# Recognition of a bacterial NUDIX hydrolase by an antibody Fv

The starting design was an antibody Fv that sat with both its heavy and light chains against the target, a bacterial NUDIX hydrolase. Every structure and outcome described here was computed rather than measured.

Target sequence: MAAGEPEVVAAGGILIRPGPAGPEVLVVHRPRYDDWSFPKGKQDPGETPEQTARREVGEETGITATLGPYLGVVRYRDHCDQPKVVHYWQMAPGPEPPVAPDDEVDRLLWCAPEAAARLLTYPHDRALLGRLEGHR

Starting design, numbered sequentially along each chain: VH: QVQLVQSGAEVKKPGASVKVSCKASGYTFTKYILHWVRQAPGQGLEWMGRITIADGEAKYAPRLQDRVTMTRDTSTSTVYMELSSLRSEDTAVYYCARDRGFFRNYNVVWGQGTTVTVSS VL: DVVMTQSPLSLPVTLGQPASISCKSSQSDLAPLILLLLNWFQQRPGQSPRRLIYKGSTRDSGVPDRFSGSGSGTDFTLKISRVEAEDVGVYYCMQDLLYPWTFGQGTRLEIK

Predicted starting complex, target first:
């Protein structure tokens, strides 16, 4: 194993809200890679992963969210072939409507978890749906 | 000014190939996706595929995937679409289109179209 | 592939009267998501397509407010409240949620 290779630390959240047909999660689309994922981003210097998750969710969705259960990590190599660890929290969204950011995220979609499973681009993101607490 | 300028009209025989170019200007080329859409005479629009410029990854419509190739040249800000084993049914106007990604002014930008005629 | 089915395919309309174009998705389980992202395009004779509506109901820049988009279940609708002469052309719905992107077959709007 290449245990000495530095990992990029990132964090994000799975926002859950009640919907007319059951719970809904927020997924985002990045036009640069044409992919669907959960809101997340790289840790800034001096941040905890919790602070990173809250900041990145706010920046990418325009929603102020309350951290709920910790969902653990996913690990993968990113589009630059760098090993990445992403910490995820389940989150309760505030009242703000989602806002399409400038060029990182262009679409935001509330959908049922089973629809999210069909839409999410990466297996490691689809696996996170099974970690959600109290809503399935 | 965001612009997509396509290469000129082409006439081909069945079995040949055609390569249409789409030159982009007025935006950061590597941050976006280009799509190709064609329209046969008197027919509707058919999505052919798209290419993500950042990494060159392409996805093609299943009907065409054995005959279409999309590439980009970041040094010239140009996307190419090549369609091989041409048939008369490939006679169409071919459009490139940039997907949104600009600021909140979400606009899809289309090229002017390239007429490809396949005659036997 | 997601099939988008438009009706009618030909729509003769009297000037000043309303027009309605229907578009239906073959994917009932994803139809609510398709609606949220649905696009409507207008193609005037001899021109490249022009987007009118995106995200189901948001008018693109410069599109008159007589155009509106809506949907319920698997049925999506473009409405023109009062048809004008400049509205002649072919109208396409398009879904861009799942690859491949798919268009409806088009509805030709004509003034009768």
């Amino acid at each position: 194993m290449a245990a000495g290779e530095p990992e990029v630390v990132a964090a994000g959240g799975i926002l859950i809200r009640p919907g007319p047909a059951g719970p809904e999660v927020l997924v985002v689309h990045r036009p640069r890679y044409d992919d669907w994922s959960f809101p997340k981003g790289k840790q800034d210097p001096g941040e905890t992963p919790e602070q990173t998750a809250r900041r990145e969710v706010g920046e990418e969705t325009g929603i102020t969210a309350t951290l709920g259960p910790y969902l653990g990590v996913v690990r993968y190599r990113d589009h630059c072939d760098q090993p990445k660890v992403v910490h995820y929290w389940q989150m309760a969204p505030g009242p703000e409507p989602p806002v399409a950011p400038d060029d990182e995220v262009d679409r935001l979609l509330w959908c049922a978890p089973e629809a999210a499973a069909r839409l999410l681009t990466y297996p490691h993101d689809r696996a996170l749906l099974g970690r959600l607490e109290g809503h399935r | 000014q965001v612009q997509l300028v396509q290469s000129g009209a082409e006439v081909k025989k069945p079995g040949a190939s055609v390569k249409v170019s789409c030159k982009a200007s007025g935006y950061t080329f590597t941050k976006y996706i280009l799509h190709w859409v064609r329209q046969a005479p008197g027919q509707g629009l058919e999505w052919m595929g798209r290419i993500t410029i950042a990494d060159g990854e392409a996805k093609y419509a299943p009907r065409l995937q054995d005959r279409v190739t999309m590439t980009r040249d970041t040094s010239t800000s140009t996307v190419y679409m090549e369609l091989s084993s041409l048939r008369s049914e490939d006679t169409a106007v071919y459009y490139c289109a940039r997907d949104r990604g600009f600021f909140r002014n979400y606009n899809v930008v289309w090229g002017q179209g390239t007429t490809v005629t396949v005659s036997s | 592939d997601v099939v988008m089915t438009q009706s009618p395919l030909s729509l003769p309309v009297t000037l000043g009267q309303p027009a309605s174009i229907s578009c239906k998705s073959s994917q009932s389980d994803l139809a609510p998501l398709i609606l949220l992202l649905l696009n409507w395009f207008q193609q005037r004779p001899g021109q490249s397509p022009r987007r009118l509506i995106y995200k189901g109901s948001t008018r693109d820049s410069g599109v008159p407010d007589r155009f509106s988009g809506s949907g319920s279940g698997t049925d999506f609708t473009l409405k023109i409240s009062r048809v004008e002469a400049e509205d002649v052309g072919v109208y396409y719905c398009m879904q861009d949620l799942l690859y491949p992107w798919t268009f409806g077959q088009g509805t030709r709007l004509e003034i009768k």

Light Leu33, Leu36, Leu37 and Leu97 covered a hydrophobic patch formed by target Trp36, Leu109, Cys111, Ala115 and Leu119. Beside it, heavy Asp99 and light Asp96 formed salt bridges with target Arg107. Heavy Ile33 rested on target Pro31, light Tyr99 on target Asp34, and light Leu30 on target Arg118.

## 1. Heavy Ala54→Ser

Heavy Ala54, in CDR-H2, had no steady contact with the target. Under the swap to serine, predicted binding was worse. The variant could not be placed reliably, so no contacts explained the cost of the added hydroxyl.

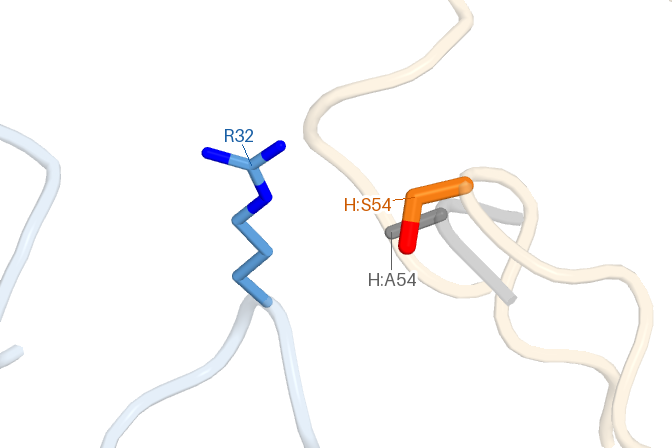
Heavy Ala54→Ser overlaid on the earlier pose near target Arg32, with the old side chain gray, the new one orange and the target blue. Each close-up shows one of several predicted models, with close polar atoms joined by dashes; the text follows the consensus of the predictions, so the two can differ.

## 2. Heavy Ile33→Gln

Heavy Ile33, in CDR-H1, lay against Pro31 in a target loop. As a variant of the baseline, the best design so far, the glutamine form was predicted to be a far weaker binder. No dependable pose emerged. A polar amide was probably a poor substitute for hydrocarbon against the proline ring.

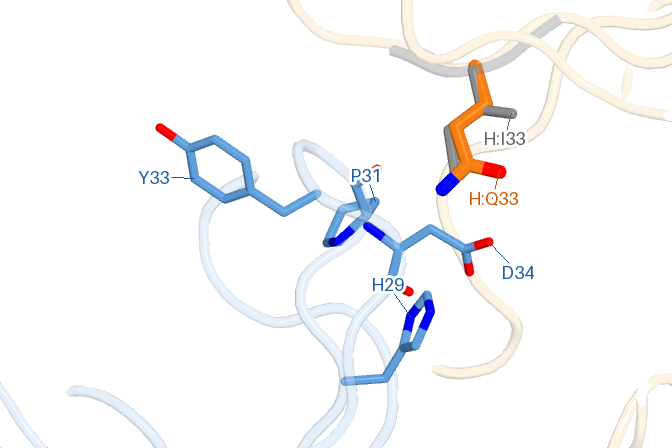
Heavy Ile33→Gln overlaid on the earlier pose, with target His29, Pro31, Tyr33 and Asp34.

## 3. Light Asp29→Gly

Light Asp29, in CDR-L1, only grazed target Arg118. Computed binding after the swap to glycine was far worse than that of the baseline, and the pose was uncertain. Glycine may have loosened a loop that carried several interface leucines, and it also removed a negative charge near the arginine.

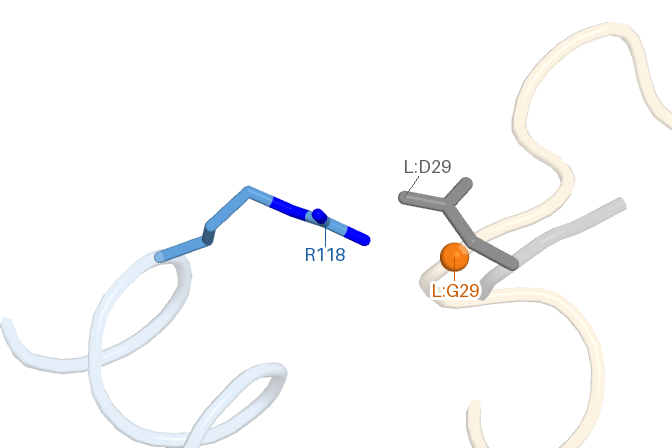
Light Asp29→Gly beside target Arg118.

## 4. Heavy Thr52→Ile

Heavy Thr52, in CDR-H2, made no lasting contact with the target. With isoleucine there, predicted binding was far better, and the variant became the baseline.

Heavy Ile52 packed against target Pro31, Arg32 and Asp103, while light Leu30 lost its contact with target Arg118. The larger, nonpolar side chain probably filled space between the antibody and two target loops that threonine had left open.

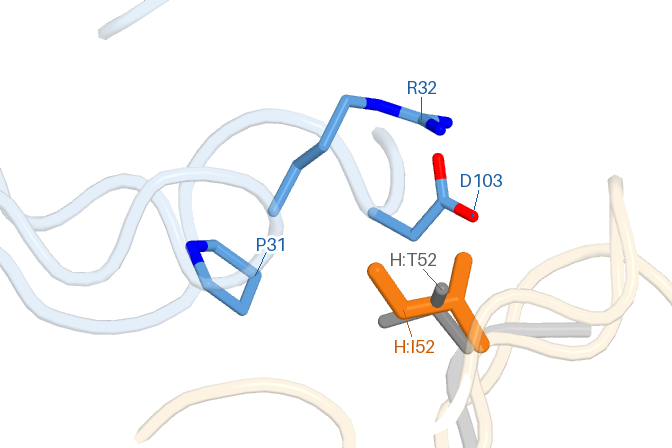
Heavy Thr52→Ile with target Pro31, Arg32 and Asp103, the old binder overlaid on the new pose.

## 5. Light Leu37→Trp + light Leu97→Trp

Light Leu37, in CDR-L1, touched target Trp36, Arg107 and Leu109. Light Leu97, in CDR-L3, touched target Trp36 and Leu119, and its backbone hydrogen-bonded to that tryptophan. The double variant was modelled as a far weaker binder than the baseline and had no reliable pose. Two indole rings probably crowded the hydrophobic patch, although neither swap could be blamed individually.

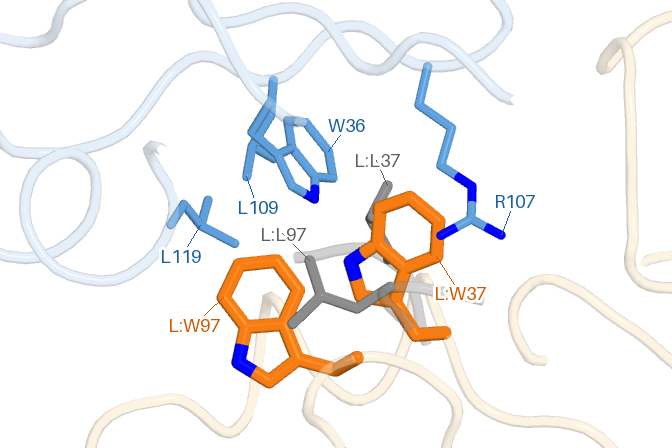
Light Leu37→Trp + light Leu97→Trp with target Trp36, Arg107, Leu109 and Leu119.

## 6. Heavy Ile52→Val

Heavy Ile52 lay against target Pro31, Arg32 and Asp103, and valine shortened it by one carbon. Predicted binding after this swap was far worse than that of the baseline. Valine held no steady contact, and heavy Ile33 lost the contact it had acquired with target Asp103. Valine is about the size of the original threonine, which suggested that this position needed reach as well as nonpolar character.

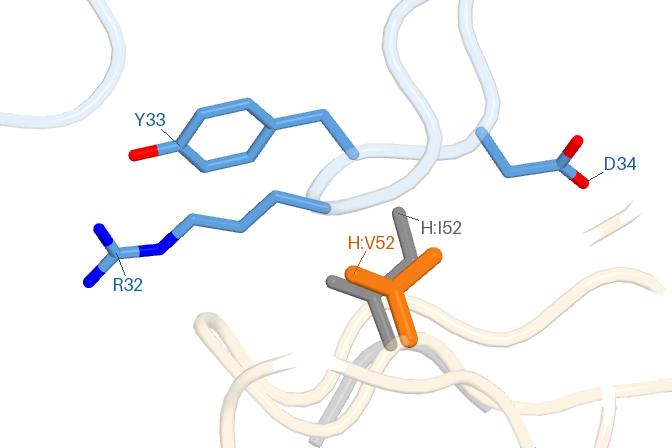
Heavy Ile52→Val with target Arg32, Tyr33 and Asp34, the old binder overlaid on the new pose.

## 7. Heavy Lys59→Asp

Heavy Lys59, in CDR-H2, brushed target Pro31 and Asp34. Under the swap to aspartate, computed binding was far worse, and no trustworthy pose was found. Reversing the charge probably turned attraction to target Asp34 into repulsion, since charges interact even without close packing.

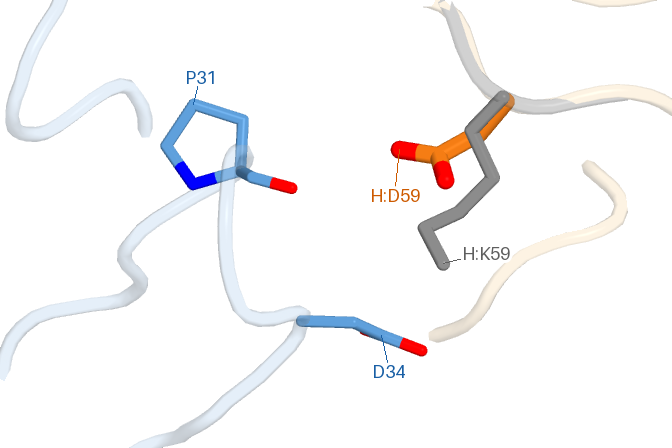
Heavy Lys59→Asp overlaid on the earlier pose, with target Pro31 and Asp34.

## 8. Heavy Arg50→Gly

Heavy Arg50, in CDR-H2, hydrogen-bonded to the backbone of target Pro31. The glycine variant was predicted to be about as effective a binder as the baseline, which was retained.

Glycine made no steady contact, and heavy Ile33 lost target Asp103, but heavy Arg104 gained packing and a salt bridge with target Glu96. Either the original hydrogen bond contributed little or the new pairing offset its loss.

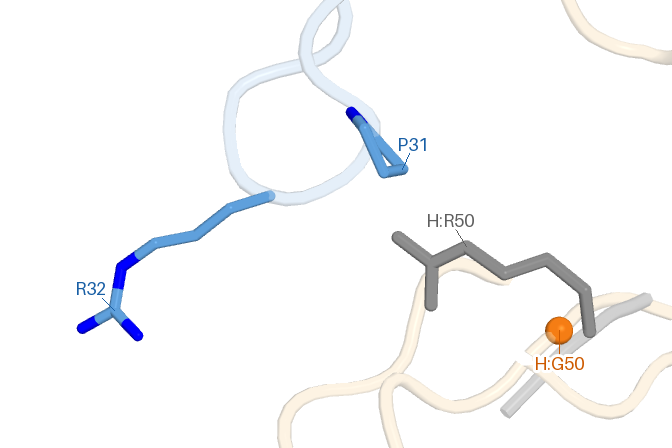
Heavy Arg50→Gly with target Pro31 and Arg32.

## 9. Heavy Arg50→Tyr

Tyrosine next replaced the same arginine at the backbone of target Pro31. Modelled binding after the swap was roughly on par with that of the baseline, which again stayed.

Tyrosine kept the hydrogen bond and also leaned on the proline. Heavy Glu57 gained a salt bridge with target Arg32, while heavy Ile33 lost target Asp103 and light Trp101 lost target Arg107. These gains and losses may have cancelled.

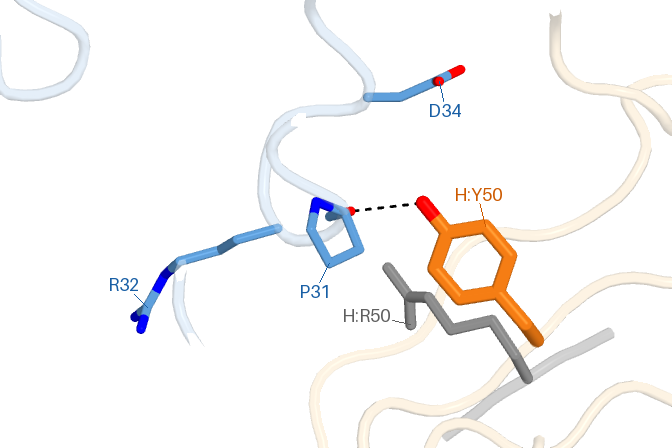
Heavy Arg50→Tyr with target Pro31, Arg32 and Asp34.

## 10. Heavy Ile52→Asn

This trial put a polar amide where heavy Ile52 touched target Pro31, Arg32 and Asp103. Under the swap, predicted binding was worse. The antibody adopted a different pose, with asparagine hydrogen-bonded to the backbone of target Arg32. That bond may have partly made up for the lost packing, a compensation unavailable to valine.

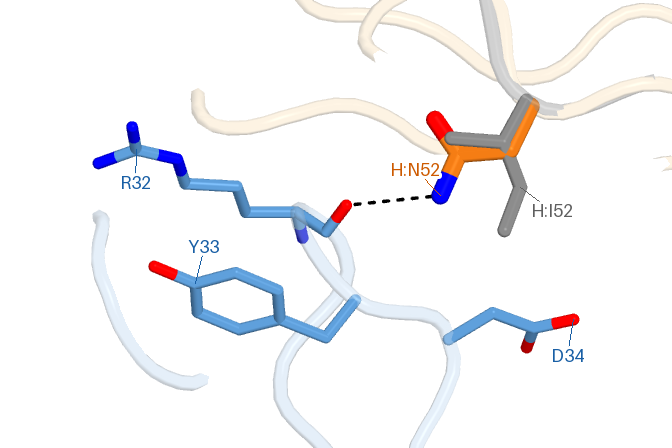
Heavy Ile52→Asn with target Arg32, Tyr33 and Asp34, the old binder overlaid on the new pose.

## 11. Heavy Ile33→Met + light Trp101→Leu

Heavy Ile33 contacted target Pro31 and Asp103, and light Trp101, in CDR-L3, lay against target Arg107. The double variant was computed to be a far weaker binder than the baseline.

Methionine kept only the proline contact, and leucine scarcely reached the arginine. The salt bridge from heavy Asp99 to target Arg107 disappeared, as did the backbone hydrogen bond from light Leu97 to target Trp36, though heavy Arg104 gained contacts with target Ala100 and Pro101. A looser hold on target Arg107 was a plausible cause, but the swaps were not tested separately.

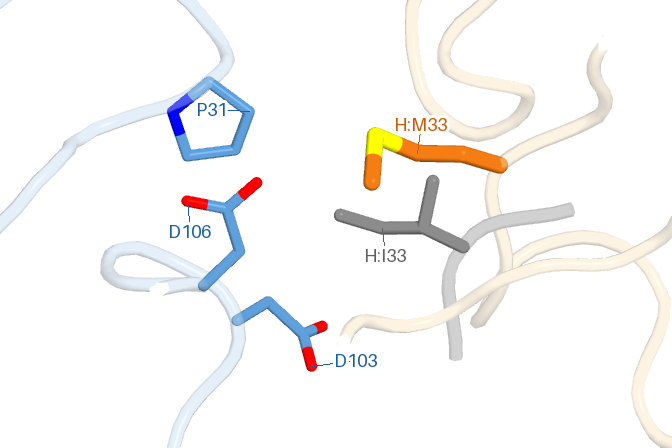
Heavy Ile33→Met with target Pro31, Asp103 and Asp106.

## 12. Heavy Arg50→Lys

Lysine preserved the charge of heavy Arg50, the hydrogen-bond donor to the backbone of target Pro31. Predicted binding after the swap was worse than that of the baseline.

Lysine kept the bond and packed against the proline, and light Asp29 settled onto target Arg118. Heavy Ile33 lost target Asp103, and light Trp101 lost target Arg107. The tyrosine variant had tolerated those same losses, so the contacts did not explain this result.

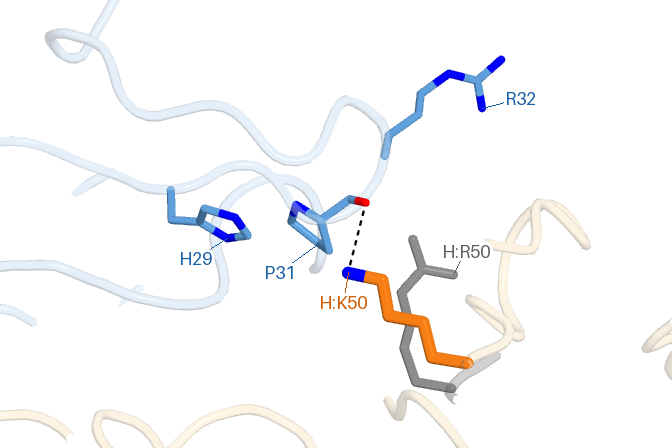
Heavy Arg50→Lys with target His29, Pro31 and Arg32.

## 13. Heavy Phe102→Lys

Heavy Phe102, in CDR-H3, rested on target Arg107 and Leu108. With lysine in its place, modelled binding was better, and the swap joined heavy Ile52 in the baseline.

Lysine formed a salt bridge with target Asp102 and lay along target Val105, Asp106 and Leu108. Its backbone also hydrogen-bonded to that of target Asp106. It probably suited this site because its hydrocarbon stem supplied packing while its charged tip complemented an acidic neighborhood.

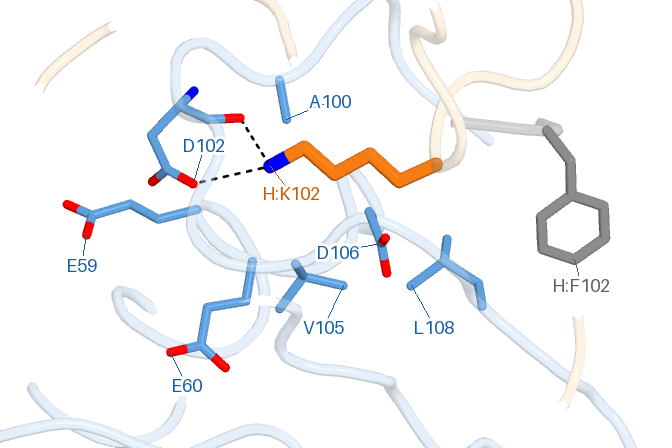
Heavy Phe102→Lys with target residues including Asp102, Val105, Asp106 and Leu108, the old binder overlaid on the new pose.

## 14. Heavy Thr28→Asn + light Asp29→Glu

Heavy Thr28, in CDR-H1, had no stable target contact, and light Asp29 only skimmed target Arg118. The double variant was predicted to bind about as well as the baseline and was not carried forward. The asparagine also found no partner, while the longer glutamate packed against the arginine. That extra contact apparently added little in this combination.

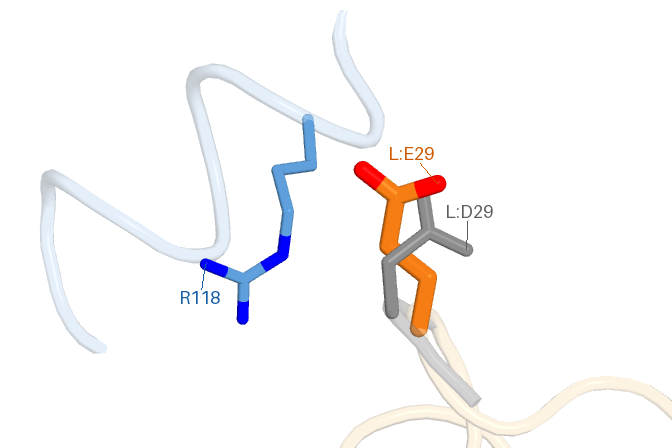
Light Asp29→Glu beside target Arg118.

## 15. Light Leu37→Phe

In this baseline, light Leu37 touched target Trp36 and Leu109. Computed binding after the swap to phenylalanine was far worse.

The ring kept both contacts and reached target Leu119. Heavy Ala54, heavy Glu57 and light Asp29 gained interactions with target Asp103, Arg32 and Arg118, respectively. However, light Leu33 lost target Cys111, heavy Lys59 lost target Asp34, and light Leu97 lost its backbone hydrogen bond to target Trp36. Extra bulk probably disturbed the surrounding fit, consistent with the double tryptophan trial.

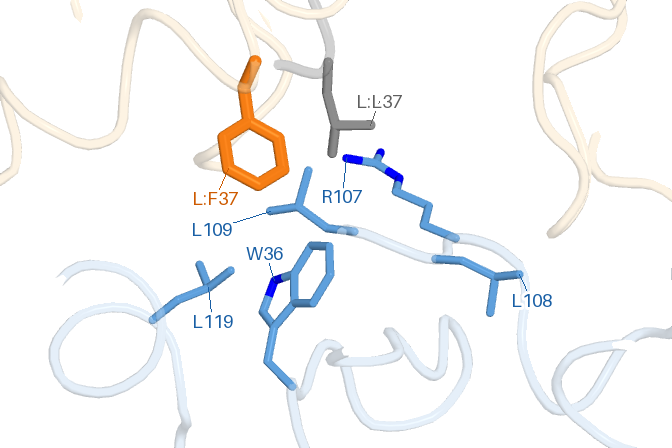
Light Leu37→Phe with target Trp36, Arg107, Leu108, Leu109 and Leu119.

## 16. Heavy Arg50→Trp + light Asp96→Glu

Heavy Arg50 touched target Pro31 and hydrogen-bonded to its backbone. Light Asp96, in CDR-L3, lay against target Arg107 in a salt bridge. Under the two swaps, predicted binding was worse.

Tryptophan kept the packing but lost the hydrogen bond, glutamate preserved both interactions with the target arginine, and heavy Glu57 gained a salt bridge with target Arg32. Since glycine had shed the same hydrogen bond without penalty, added bulk at either position seemed a likelier cause.

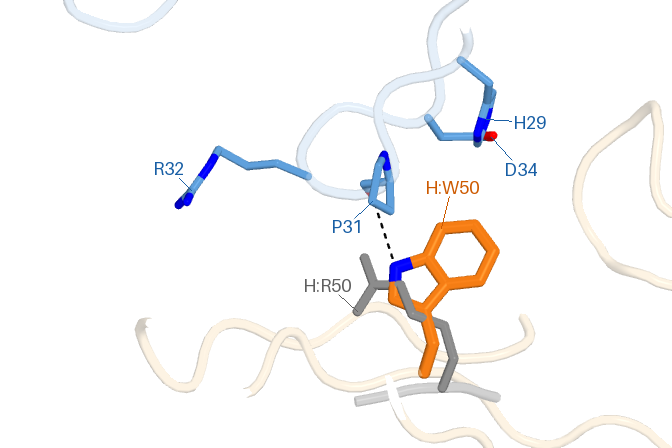
Heavy Arg50→Trp with target His29, Pro31, Arg32 and Asp34.

## 17. Light Asp29→Glu + light Pro32→Asp

In CDR-L1, light Asp29 made only glancing contact with target Arg118, and light Pro32 had no steady partner. The double variant was predicted to be a stronger binder than the baseline and replaced it.

Light Glu29 made a backbone hydrogen bond to target Arg118, light Asp32 formed a salt bridge with the same arginine, and light Leu37 regained contact with target Arg107. The glutamate had brought no clear gain in trial 14, which pointed toward the new salt bridge, but light Pro32→Asp was never tested alone and the pair may have acted together.

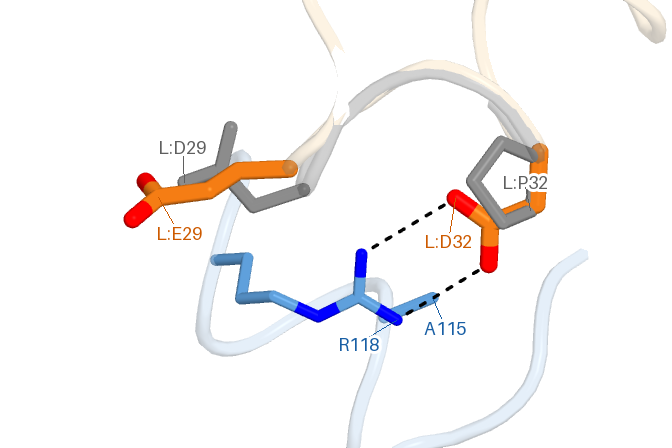
Light Asp29→Glu + light Pro32→Asp with target Ala115 and Arg118.

## The final design and the target's preferences

The best design carried heavy Thr52→Ile + heavy Phe102→Lys + light Asp29→Glu + light Pro32→Asp. Its interface was modelled with confidence, and its predicted binding was far better than that of the starting design.

Final design: VH: QVQLVQSGAEVKKPGASVKVSCKASGYTFTKYILHWVRQAPGQGLEWMGRIIIADGEAKYAPRLQDRVTMTRDTSTSTVYMELSSLRSEDTAVYYCARDRGKFRNYNVVWGQGTTVTVSS VL: DVVMTQSPLSLPVTLGQPASISCKSSQSELADLILLLLNWFQQRPGQSPRRLIYKGSTRDSGVPDRFSGSGSGTDFTLKISRVEAEDVGVYYCMQDLLYPWTFGQGTRLEIK

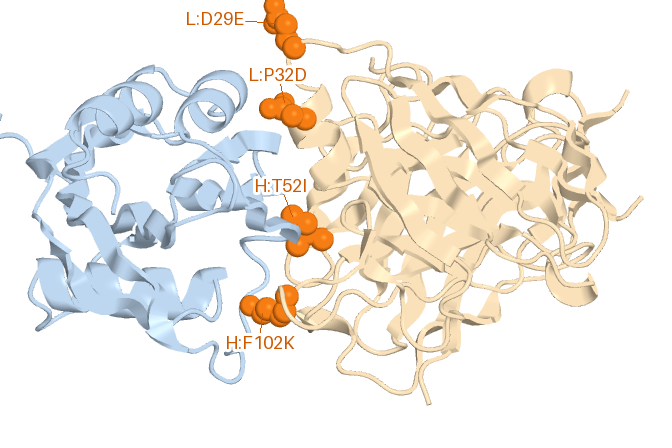
The whole final complex, with the target pale blue, the binder pale orange and the side chains that differ from the start as orange spheres.

At the target loop containing Pro31 and Arg32, the predictions favored isoleucine at heavy positions 33 and 52, with heavy Lys59 near target Asp34. Heavy position 50 accepted arginine, tyrosine or glycine, though lysine fared worse. Over the hydrophobic patch around target Trp36 and Leu109, they favored retaining the light-chain leucines, most clearly Leu37.

Around those nonpolar contacts, the predictions favored complementary charges. Heavy Asp99 and light Asp96 paired with target Arg107, with light Trp101 alongside, and acidic residues at light positions 29 and 32 faced target Arg118. Heavy Lys102 suited the acidic loop, although in the final model it packed against target Val99 and Asp102 without the earlier salt bridge.

The predictions argued against a shorter or polar side chain at heavy 52, glutamine at heavy 33, a negative charge at heavy 59, glycine at light 29 and aromatic bulk at light 37.